# Shaping a Minibinder to a Peptidase M23 Domain

The binder covers a patch of β-strands and adjoining loops on a Peptidase M23 domain-containing protein. This surface mixes hydrophobic and aromatic side chains with charged groups and exposed backbone. All structures and binding effects described here come from computation rather than measurement.

Target sequence: MRGQRYGALLSGLLLMAAATAARATPTPPTPADPAPPAPLPAPAIARTWPVGTRPAVVRAWEPPATTYARGHRGVDLAAPAGAPVRAVAAGRVSFAGRVAGKGVVSVELTGTGEPPLRTTYEPVRPTVTKDEEVTPGQVIGEVEPTGSHCTVTCVHWGLLRGGTYLDPLSLLPPWLLRRAPSRLLPVLGVPLP

Starting binder, a helical design of 63 residues: QEEEEEEEEEEMDKRIIKIMKKEKKKFKTPEDFFKYIYENHPELLFFSDETLDDIFDEIMKER

Modelled complex:
């Protein structure tokens, strides 16, 4: 009973697999691991937020330490399930479908250079199809009740130029980044909704 | 025609998984997967990290 099954199975398999797998791959930052590419300029062409009027940014852009490392390659915006998701600028739908159990919409933005900018929204049930032209503010889908990676329902909003991820807040001109327009701007120091 | 487009888009998940299963010997971690996609399939780079992780998990689960 003793020395035959326990010794061979436990010591040989468990120790070597655990030790080597955990240490070998992601730890060493090597010179071969490229730094994230310098961000390309993104013009501030958005005419609207993709959801709501002043959505809370529940998780900000967190560029990866290296191109292949983890980070947050976009922003997460609080949004209730069923809320409309809108194209932030003019473009053409480059993807509208389901991936890994969630809906995804991607839009290639018009007149944004070579390669063009692309925006991505997930989890979003598409209401548009690939190759459809969209205008700013046009509804392109609805926030799905499941599949968001936040503790509250949220939409991940991504921005790319070619294969390089960018901060999607860069698309927003200053007047969209401010709080809602003030109704009492003439009243000193008291903004309105 | 539209149903075929929806099936094609619904099958994007299947196409990604099928391609990556043939190549999964080239990557063992999510970082290797990201690198492979970055270098060889940049047209697939529009998903969040979390969705790419979900795709990776589907690939490794299916073996």
């Amino acid at each position: 009973m003793r020395g035959q099954r326990y010794g061979a199975l436990l010591s040989g398999l468990l120790l070597m697999a655990a030790a080597t797998a955990a240490r070998a791959t992601p730890t060493p930052p090597t010179p071969a691991d490229p730094a994230p590419p310098a961000p390309l300029p993104a013009p501030a062409i958005a005419r609207t937020w993709p959801v709501g009027t002043r959505p809370a940014v529940v998780r900000a852009w967190e560029p990866p330490a290296t191109t292949y490392a983890r980070g947050h390659r976009g922003v997460d915006l609080a949004a209730p399930a069923g809320a409309p998701v809108r194209a932030v600028a003019a473009g053409r739908v480059s993807f509208a479908g389901r991936v890994a159990g969630k809906g995804v919409v991607s839009v290639e933005l018009t007149g944004t250079g070579e390669p063009p900018l692309r925006t991505t929204y997930e989890p979003v049930r598409p209401t548009v199809t690939k190759d459809e032209e969209v205008t700013p503010g046009q509804v392109i889908g609805e926030v799905e009740p499941t599949g968001s990676h936040c503790t509250v329902t949220c939409v991940h909003w991504g921005l790319l130029r070619g294969g390089t991820y960018l901060d999607p807040l860069s698309l927003l001109p200053p007047w969209l980044l401010r709080r809602a327009p003030s109704r009492l701007l003439p009243v000193l120091g008291v903004p309105l909704p | 025609q539209e149903e075929e487009e929806e099936e094609e888009e619904e099958e994007m998940d299947k196409r990604i998984i099928k391609i990556m299963k043939k190549e999964k010997k080239k990557f063992k971690t999510p970082e290797d997967f990201f690198k492979y996609i970055y270098e060889n399939h940049p047209e697939l780079l529009f998903f969040s990290d979390e969705t790419l992780d979900d795709i990776f998990d589907e690939i490794m689960k299916e073996r």

Mutations always refer to the binder. Each candidate is made from, and compared with, the current lead, initially the starting design.

## Candidate 1

Y38E + F46L + D54V is predicted to bind worse. The binder's Tyr38 lies against target Thr67 and Tyr68, contacts that glutamate gives up. Leu46 keeps target Phe95 but loses Val104, Ser106 and a backbone hydrogen bond to Thr120, while Val54 cannot form the salt bridge to target Lys102. Any of these losses could contribute.

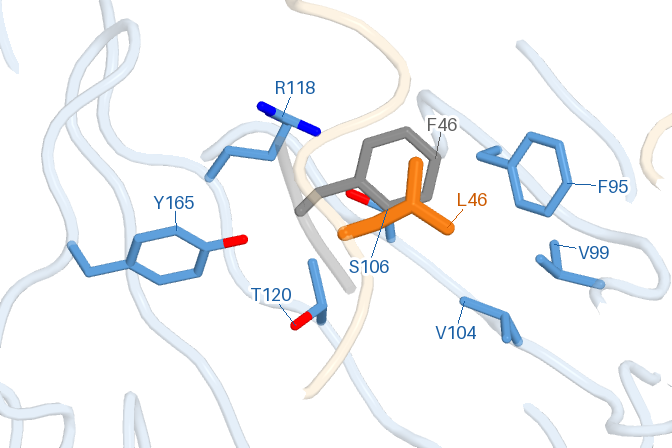
F46L near target Phe95, Val104, Ser106 and Thr120, with the old side chain gray, the new one orange and target residues blue. Each close-up shows one of several predicted models, with close polar atoms joined by dashes; the discussion ignores those that don't recur across predictions.

## Candidate 2

With K35G + D49Y + D53R, predicted affinity decreases. Gly35 has no side chain to rest on target Tyr68. Tyr49 still touches target Arg73 but forfeits the salt bridge and a hydrogen bond to the Gly71 backbone. Arg53 turns an attraction to target Arg70 into a like-charge encounter. This arginine-rich loop appears to prefer acidic partners.

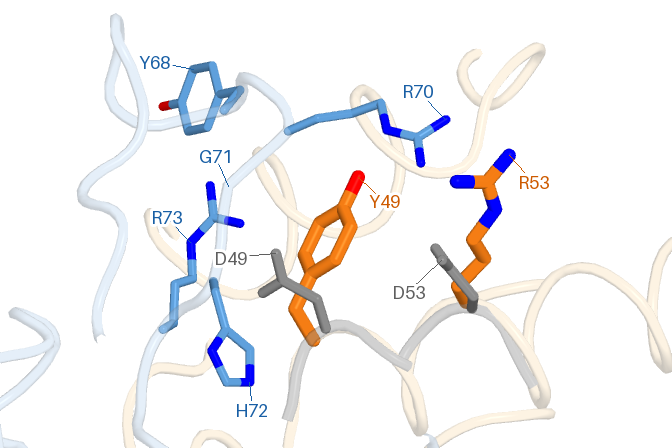
D49Y and D53R beside target Arg70, Gly71 and Arg73.

## Candidate 3

E9A + E10R + E31D + E43N leaves predicted binding essentially unchanged. All four original side chains make marginal target contact at most. Asp31 gains a salt bridge to target Arg70, without net benefit, and the starting design remains the lead.

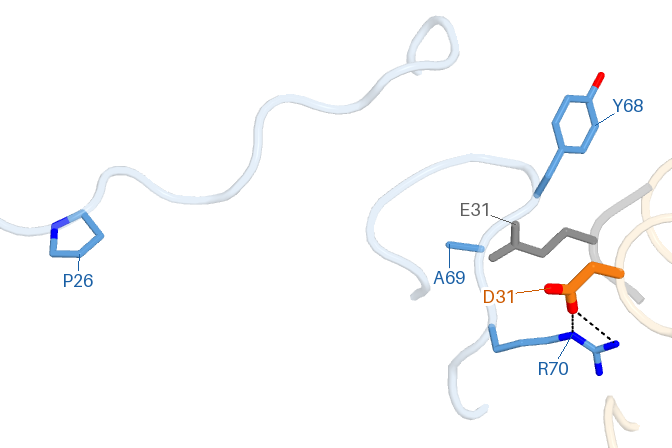
E31D with target Tyr68, Ala69 and Arg70.

## Candidate 4

E31R + L45P + F46Y + E50P underperforms in silico. No reliable pose emerges, so the new contacts are unknown. In the lead, the binder's Leu45 and Phe46 form backbone hydrogen bonds to target Arg118 and Thr120, and Glu50 pairs with target Arg59. Proline lacks an amide hydrogen and could distort helices 3 and 4.

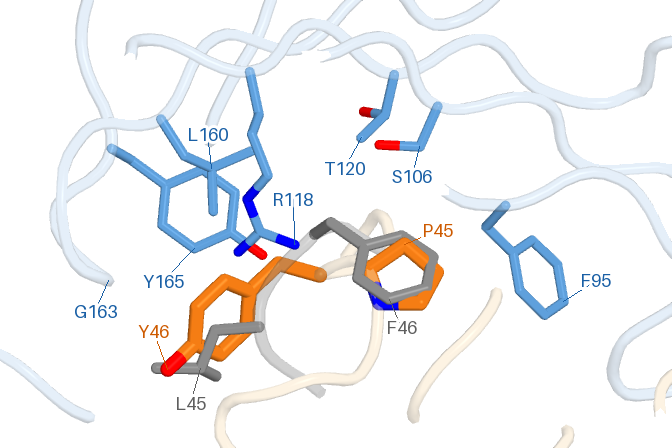
F46Y and L45P near target Phe95, Arg118, Thr120 and Tyr165.

## Candidate 5

F46I + E58R is predicted to boost binding and becomes the current lead. Ile46, in helix 3, gives up target Val104 but retains Phe95, Ser106 and the backbone bond to Thr120, so an aromatic ring seems unnecessary here. In helix 4, where Glu58 has no lasting contact, Arg58 reaches target Ala100 and hydrogen-bonds to its backbone. Either mutation could supply the gain.

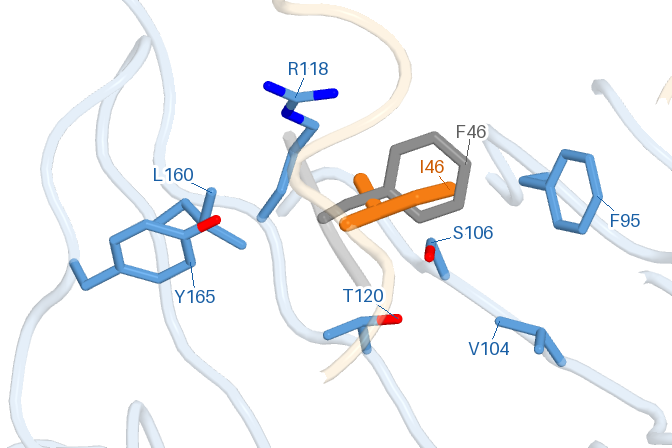
F46I among target Phe95, Val104, Ser106 and Thr120.

## Candidate 6

Predicted affinity decreases sharply with E8P + F34G + F47D, and the binder's placement becomes uncertain. Glu8 has no persistent target contact, but the lead's Phe34 lies against target Tyr68, Arg73 and Tyr165, and its Phe47 against Phe95, Val99 and Val104. Removing one ring and replacing the other with a charge probably strips away important hydrophobic packing.

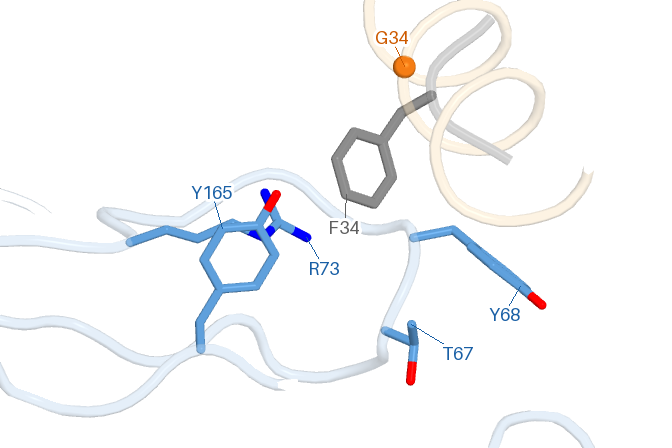
F34G, with the variant laid onto the earlier design's pose, near target Tyr68, Arg73 and Tyr165.

## Candidate 7

E8Q + F34R + F47R + R58K is predicted to diminish binding. Arg34 keeps target Tyr68 but brings positive charge close to Arg70 and Arg73. Arg47 touches the same hydrophobic residues as the phenylalanine, although burying a charge there is probably costly. Lys58 loses target Ala100, and position 8 stays uninvolved.

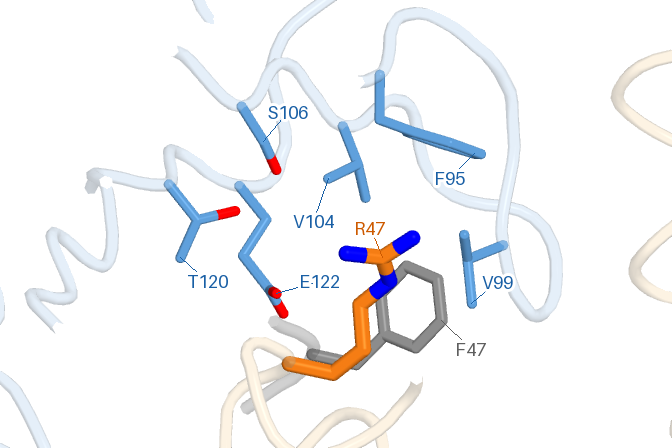
F47R against target Phe95, Val99 and Val104.

## Candidate 8

E31D + F47H + E50Q + R58H underperforms badly in silico, with no dependable model of the complex. His47 puts a smaller, more polar ring where the lead meets target Phe95, Val99 and Val104, and neutral Gln50 cannot sustain the salt bridge to target Arg59. The lead's contacts from positions 31 and 58 to target Ala69 and Ala100 are also at risk.

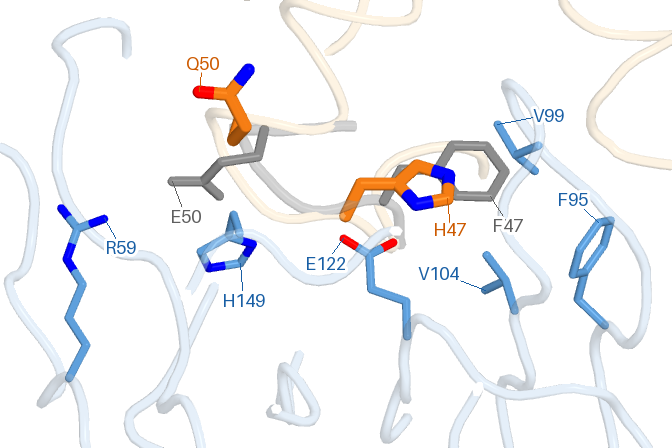
F47H and E50Q with target Arg59, Phe95, Val99, Val104 and His149.

## Candidate 9

For E10S + M12E + P30F + D49E, predicted affinity increases, making this the current lead. Two previously unengaged positions join the interface: Ser10 hydrogen-bonds to the backbone of target Arg98, and Phe30 rests on target Arg70. The longer Glu49 preserves aspartate's bonds to target Gly71 and Arg73 while adding packing against Arg70 and Gly71. Glu12 maintains methionine's contacts with target Phe95 and Val99. The broader coverage plausibly explains the gain.

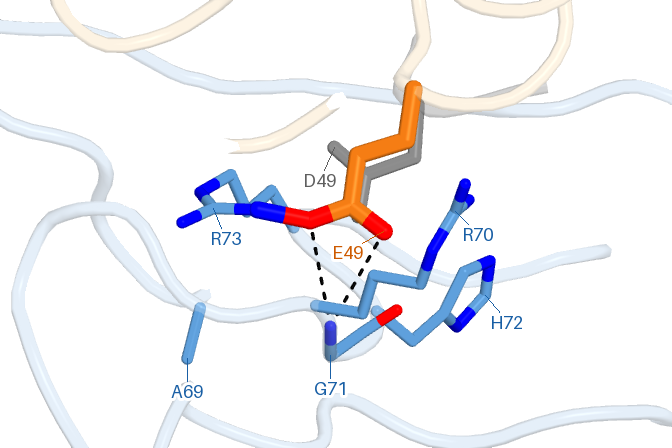
D49E alongside target Arg70, Gly71 and Arg73.

## Candidate 10

E31R + K35S + F47H is predicted to bind much worse. Arg31 and Ser35 both still touch target Tyr68, and Arg31 adds a salt bridge to target Asp33. His47 keeps target Phe95 and Val99 and gains a backbone bond to Tyr165, but loses Val104. Histidine's presence in another steep decline suggests, without proving, that this site needs a more hydrophobic ring.

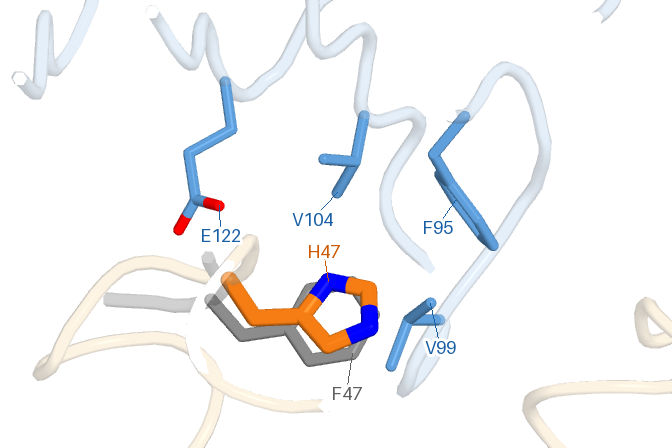
F47H next to target Phe95, Val99 and Val104.

## Candidate 11

E9D + D13G + E50D outperforms in silico and takes over as the current lead. Gly13 surrenders packing on target Val99 and a hydrogen bond to the Ala100 backbone. Asp9, at a formerly idle loop position, now lies against target Arg98 and Val99 and bonds to the backbone of Ala100 and Gly101. The binder's Ser10 adds a backbone-to-backbone bond with target Arg98. This closer pairing may outweigh a loss at Asp50, which keeps target His149 but not the Arg59 salt bridge.

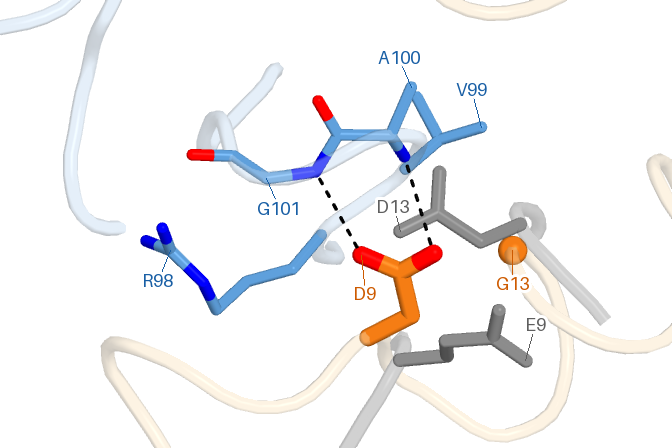
E9D and D13G, with the old binder laid onto the new pose, beside target Arg98, Val99, Ala100 and Gly101.

## Candidate 12

E6A + D9E + F30L + S48T lowers predicted affinity steeply. Ala6, Leu30 and Thr48 preserve their predecessors' contacts with target Arg98, Arg70, and Glu122 and His156, respectively. Glu9 keeps its hydrogen bonds but slips off target Arg98. The binder's Leu45 and Ile46 lose backbone bonds to target Tyr165 and Thr120, perhaps displaced by the nearby branched threonine, though other bonds form. The contacts do not fully explain so large a drop.

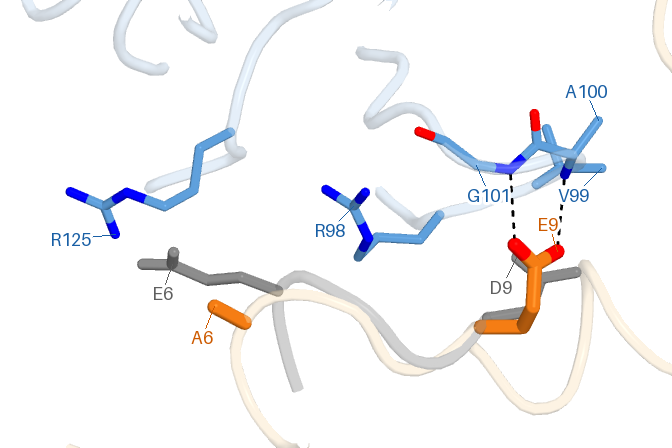
D9E and E6A near target Arg98, Val99, Ala100 and Gly101.

## Candidate 13

E5V + I46M makes no appreciable difference to predicted binding, and the lead stands. Position 5 only grazes target Arg98 with either side chain. Met46 loses target Ser106 but retains Phe95, Arg118 and the backbone bond to Thr120, suggesting some latitude among hydrophobic residues here.

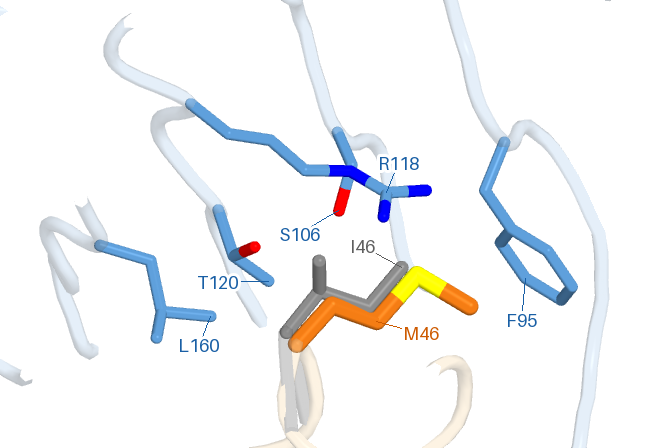
I46M with target Phe95, Ser106, Arg118 and Thr120.

## Candidate 14

E7Q + E12T + K35L + S48A is predicted to diminish binding greatly. Ala48 keeps the backbone bond to target Glu122 but lacks the hydroxyl that also bonds to it. Thr12 loses a salt bridge to target Lys130, and the binder's Leu45 leaves target Tyr165. These losses probably outweigh Gln7's added packing on target Arg98, while Leu35 simply maintains contact with target Tyr68.

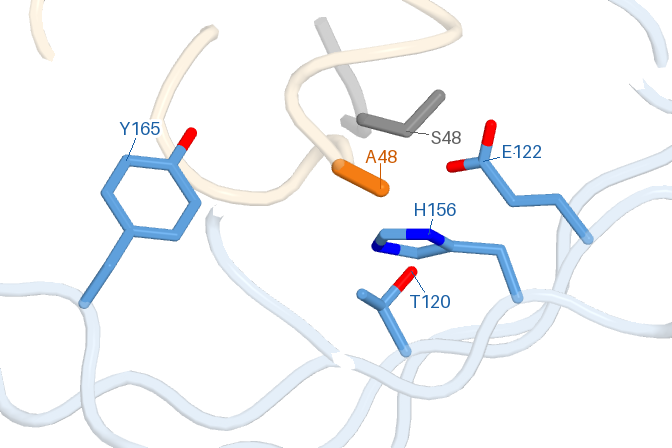
S48A near target Glu122 and His156.

## Candidate 15

S10T + Y38E + L44V underperforms in silico. Thr10 reproduces serine's contacts with target Gly97 and Arg98, and Glu38 still touches target Tyr68, even adding a hydrogen bond. Position 44 stays clear of the target, but the neighboring Leu45 and Ile46 lose target Tyr165 and Ser106. A shift of helix 3 is possible, though the cause is unresolved.

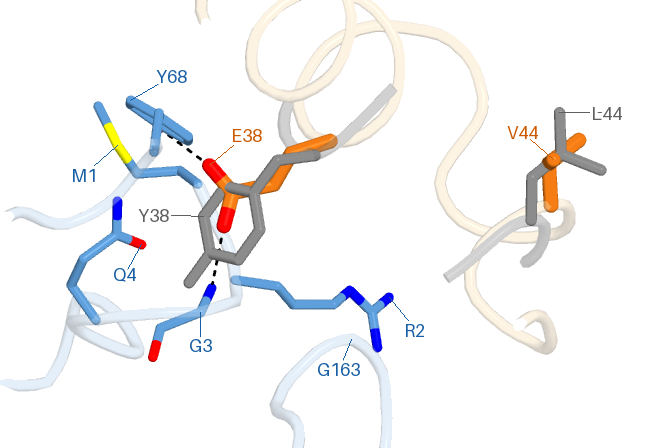
Y38E and L44V with target Tyr68 and Gly163.

## Candidate 16

Predicted affinity decreases with E5I + E6Q + F34S. Ser34 hydrogen-bonds to the backbone of target Tyr68 but no longer reaches Arg73 and Tyr165, probably a poor trade for the ring. Gln6 exchanges a backbone bond to target Arg98 for a hydrogen bond to Thr146, while position 5 remains peripheral.

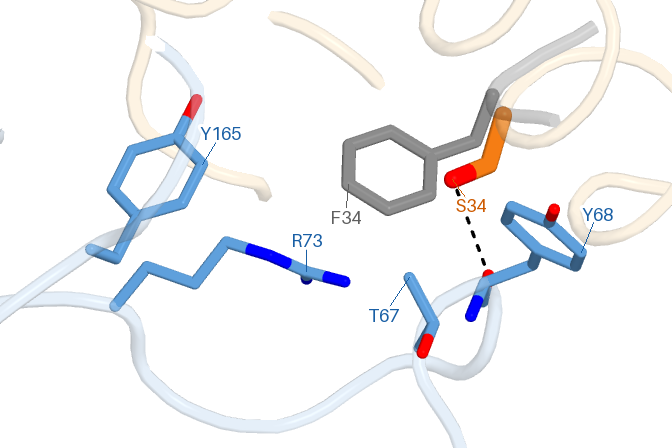
F34S near target Tyr68, Arg73 and Tyr165.

## The final design and what the target favors

Candidate 11 is the best design overall, with a confidently modelled interface and far better predicted binding than the start. It carries E9D + E10S + M12E + D13G + P30F + F46I + D49E + E50D + E58R.

Final binder sequence: QEEEEEEEDSEEGKRIIKIMKKEKKKFKTFEDFFKYIYENHPELLIFSEDTLDDIFDRIMKER

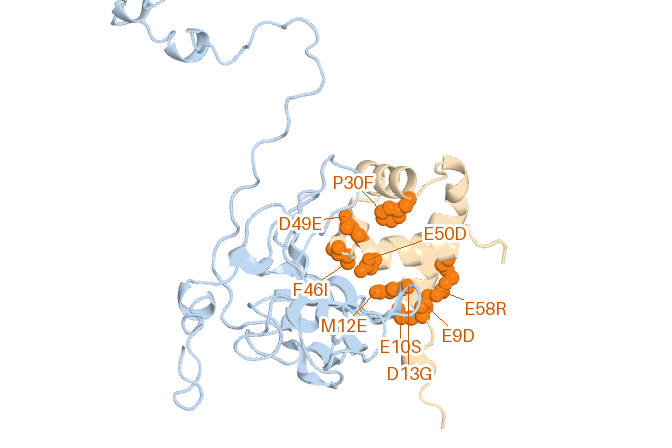
The whole final complex, with the target pale blue, the binder pale orange and side chains that differ from the start as orange spheres.

Because mutations arrive in groups, preferences at single positions are inferences. The predictions favor hydrophobic anchors: binder Phe47 against target Phe95, Val99 and Val104, Phe34 against Tyr68, Arg73 and Tyr165, and isoleucine or methionine at 46 beside Phe95. They also favor keeping binder Leu45 on target Tyr165, and Lys35 and Tyr38 on target Tyr68.

Around these anchors, the models prefer acidic residues at binder positions 49, 53 and 54, facing target Arg73, Arg70 and Lys102. Small polar side chains suit the hydrogen-bonding sites, with binder Ser48 at target Glu122, and Asp9 and Ser10 along the target backbone from Arg98 to Gly101. Binder Phe30 and Arg58 extend the interface to target Arg70 and Ala100.

The predictions argue against polar or charged replacements for binder Phe34 and Phe47, positive charge near target Arg70 and Arg73, prolines in the binder's interface helices, and even conservative changes to its Ser48.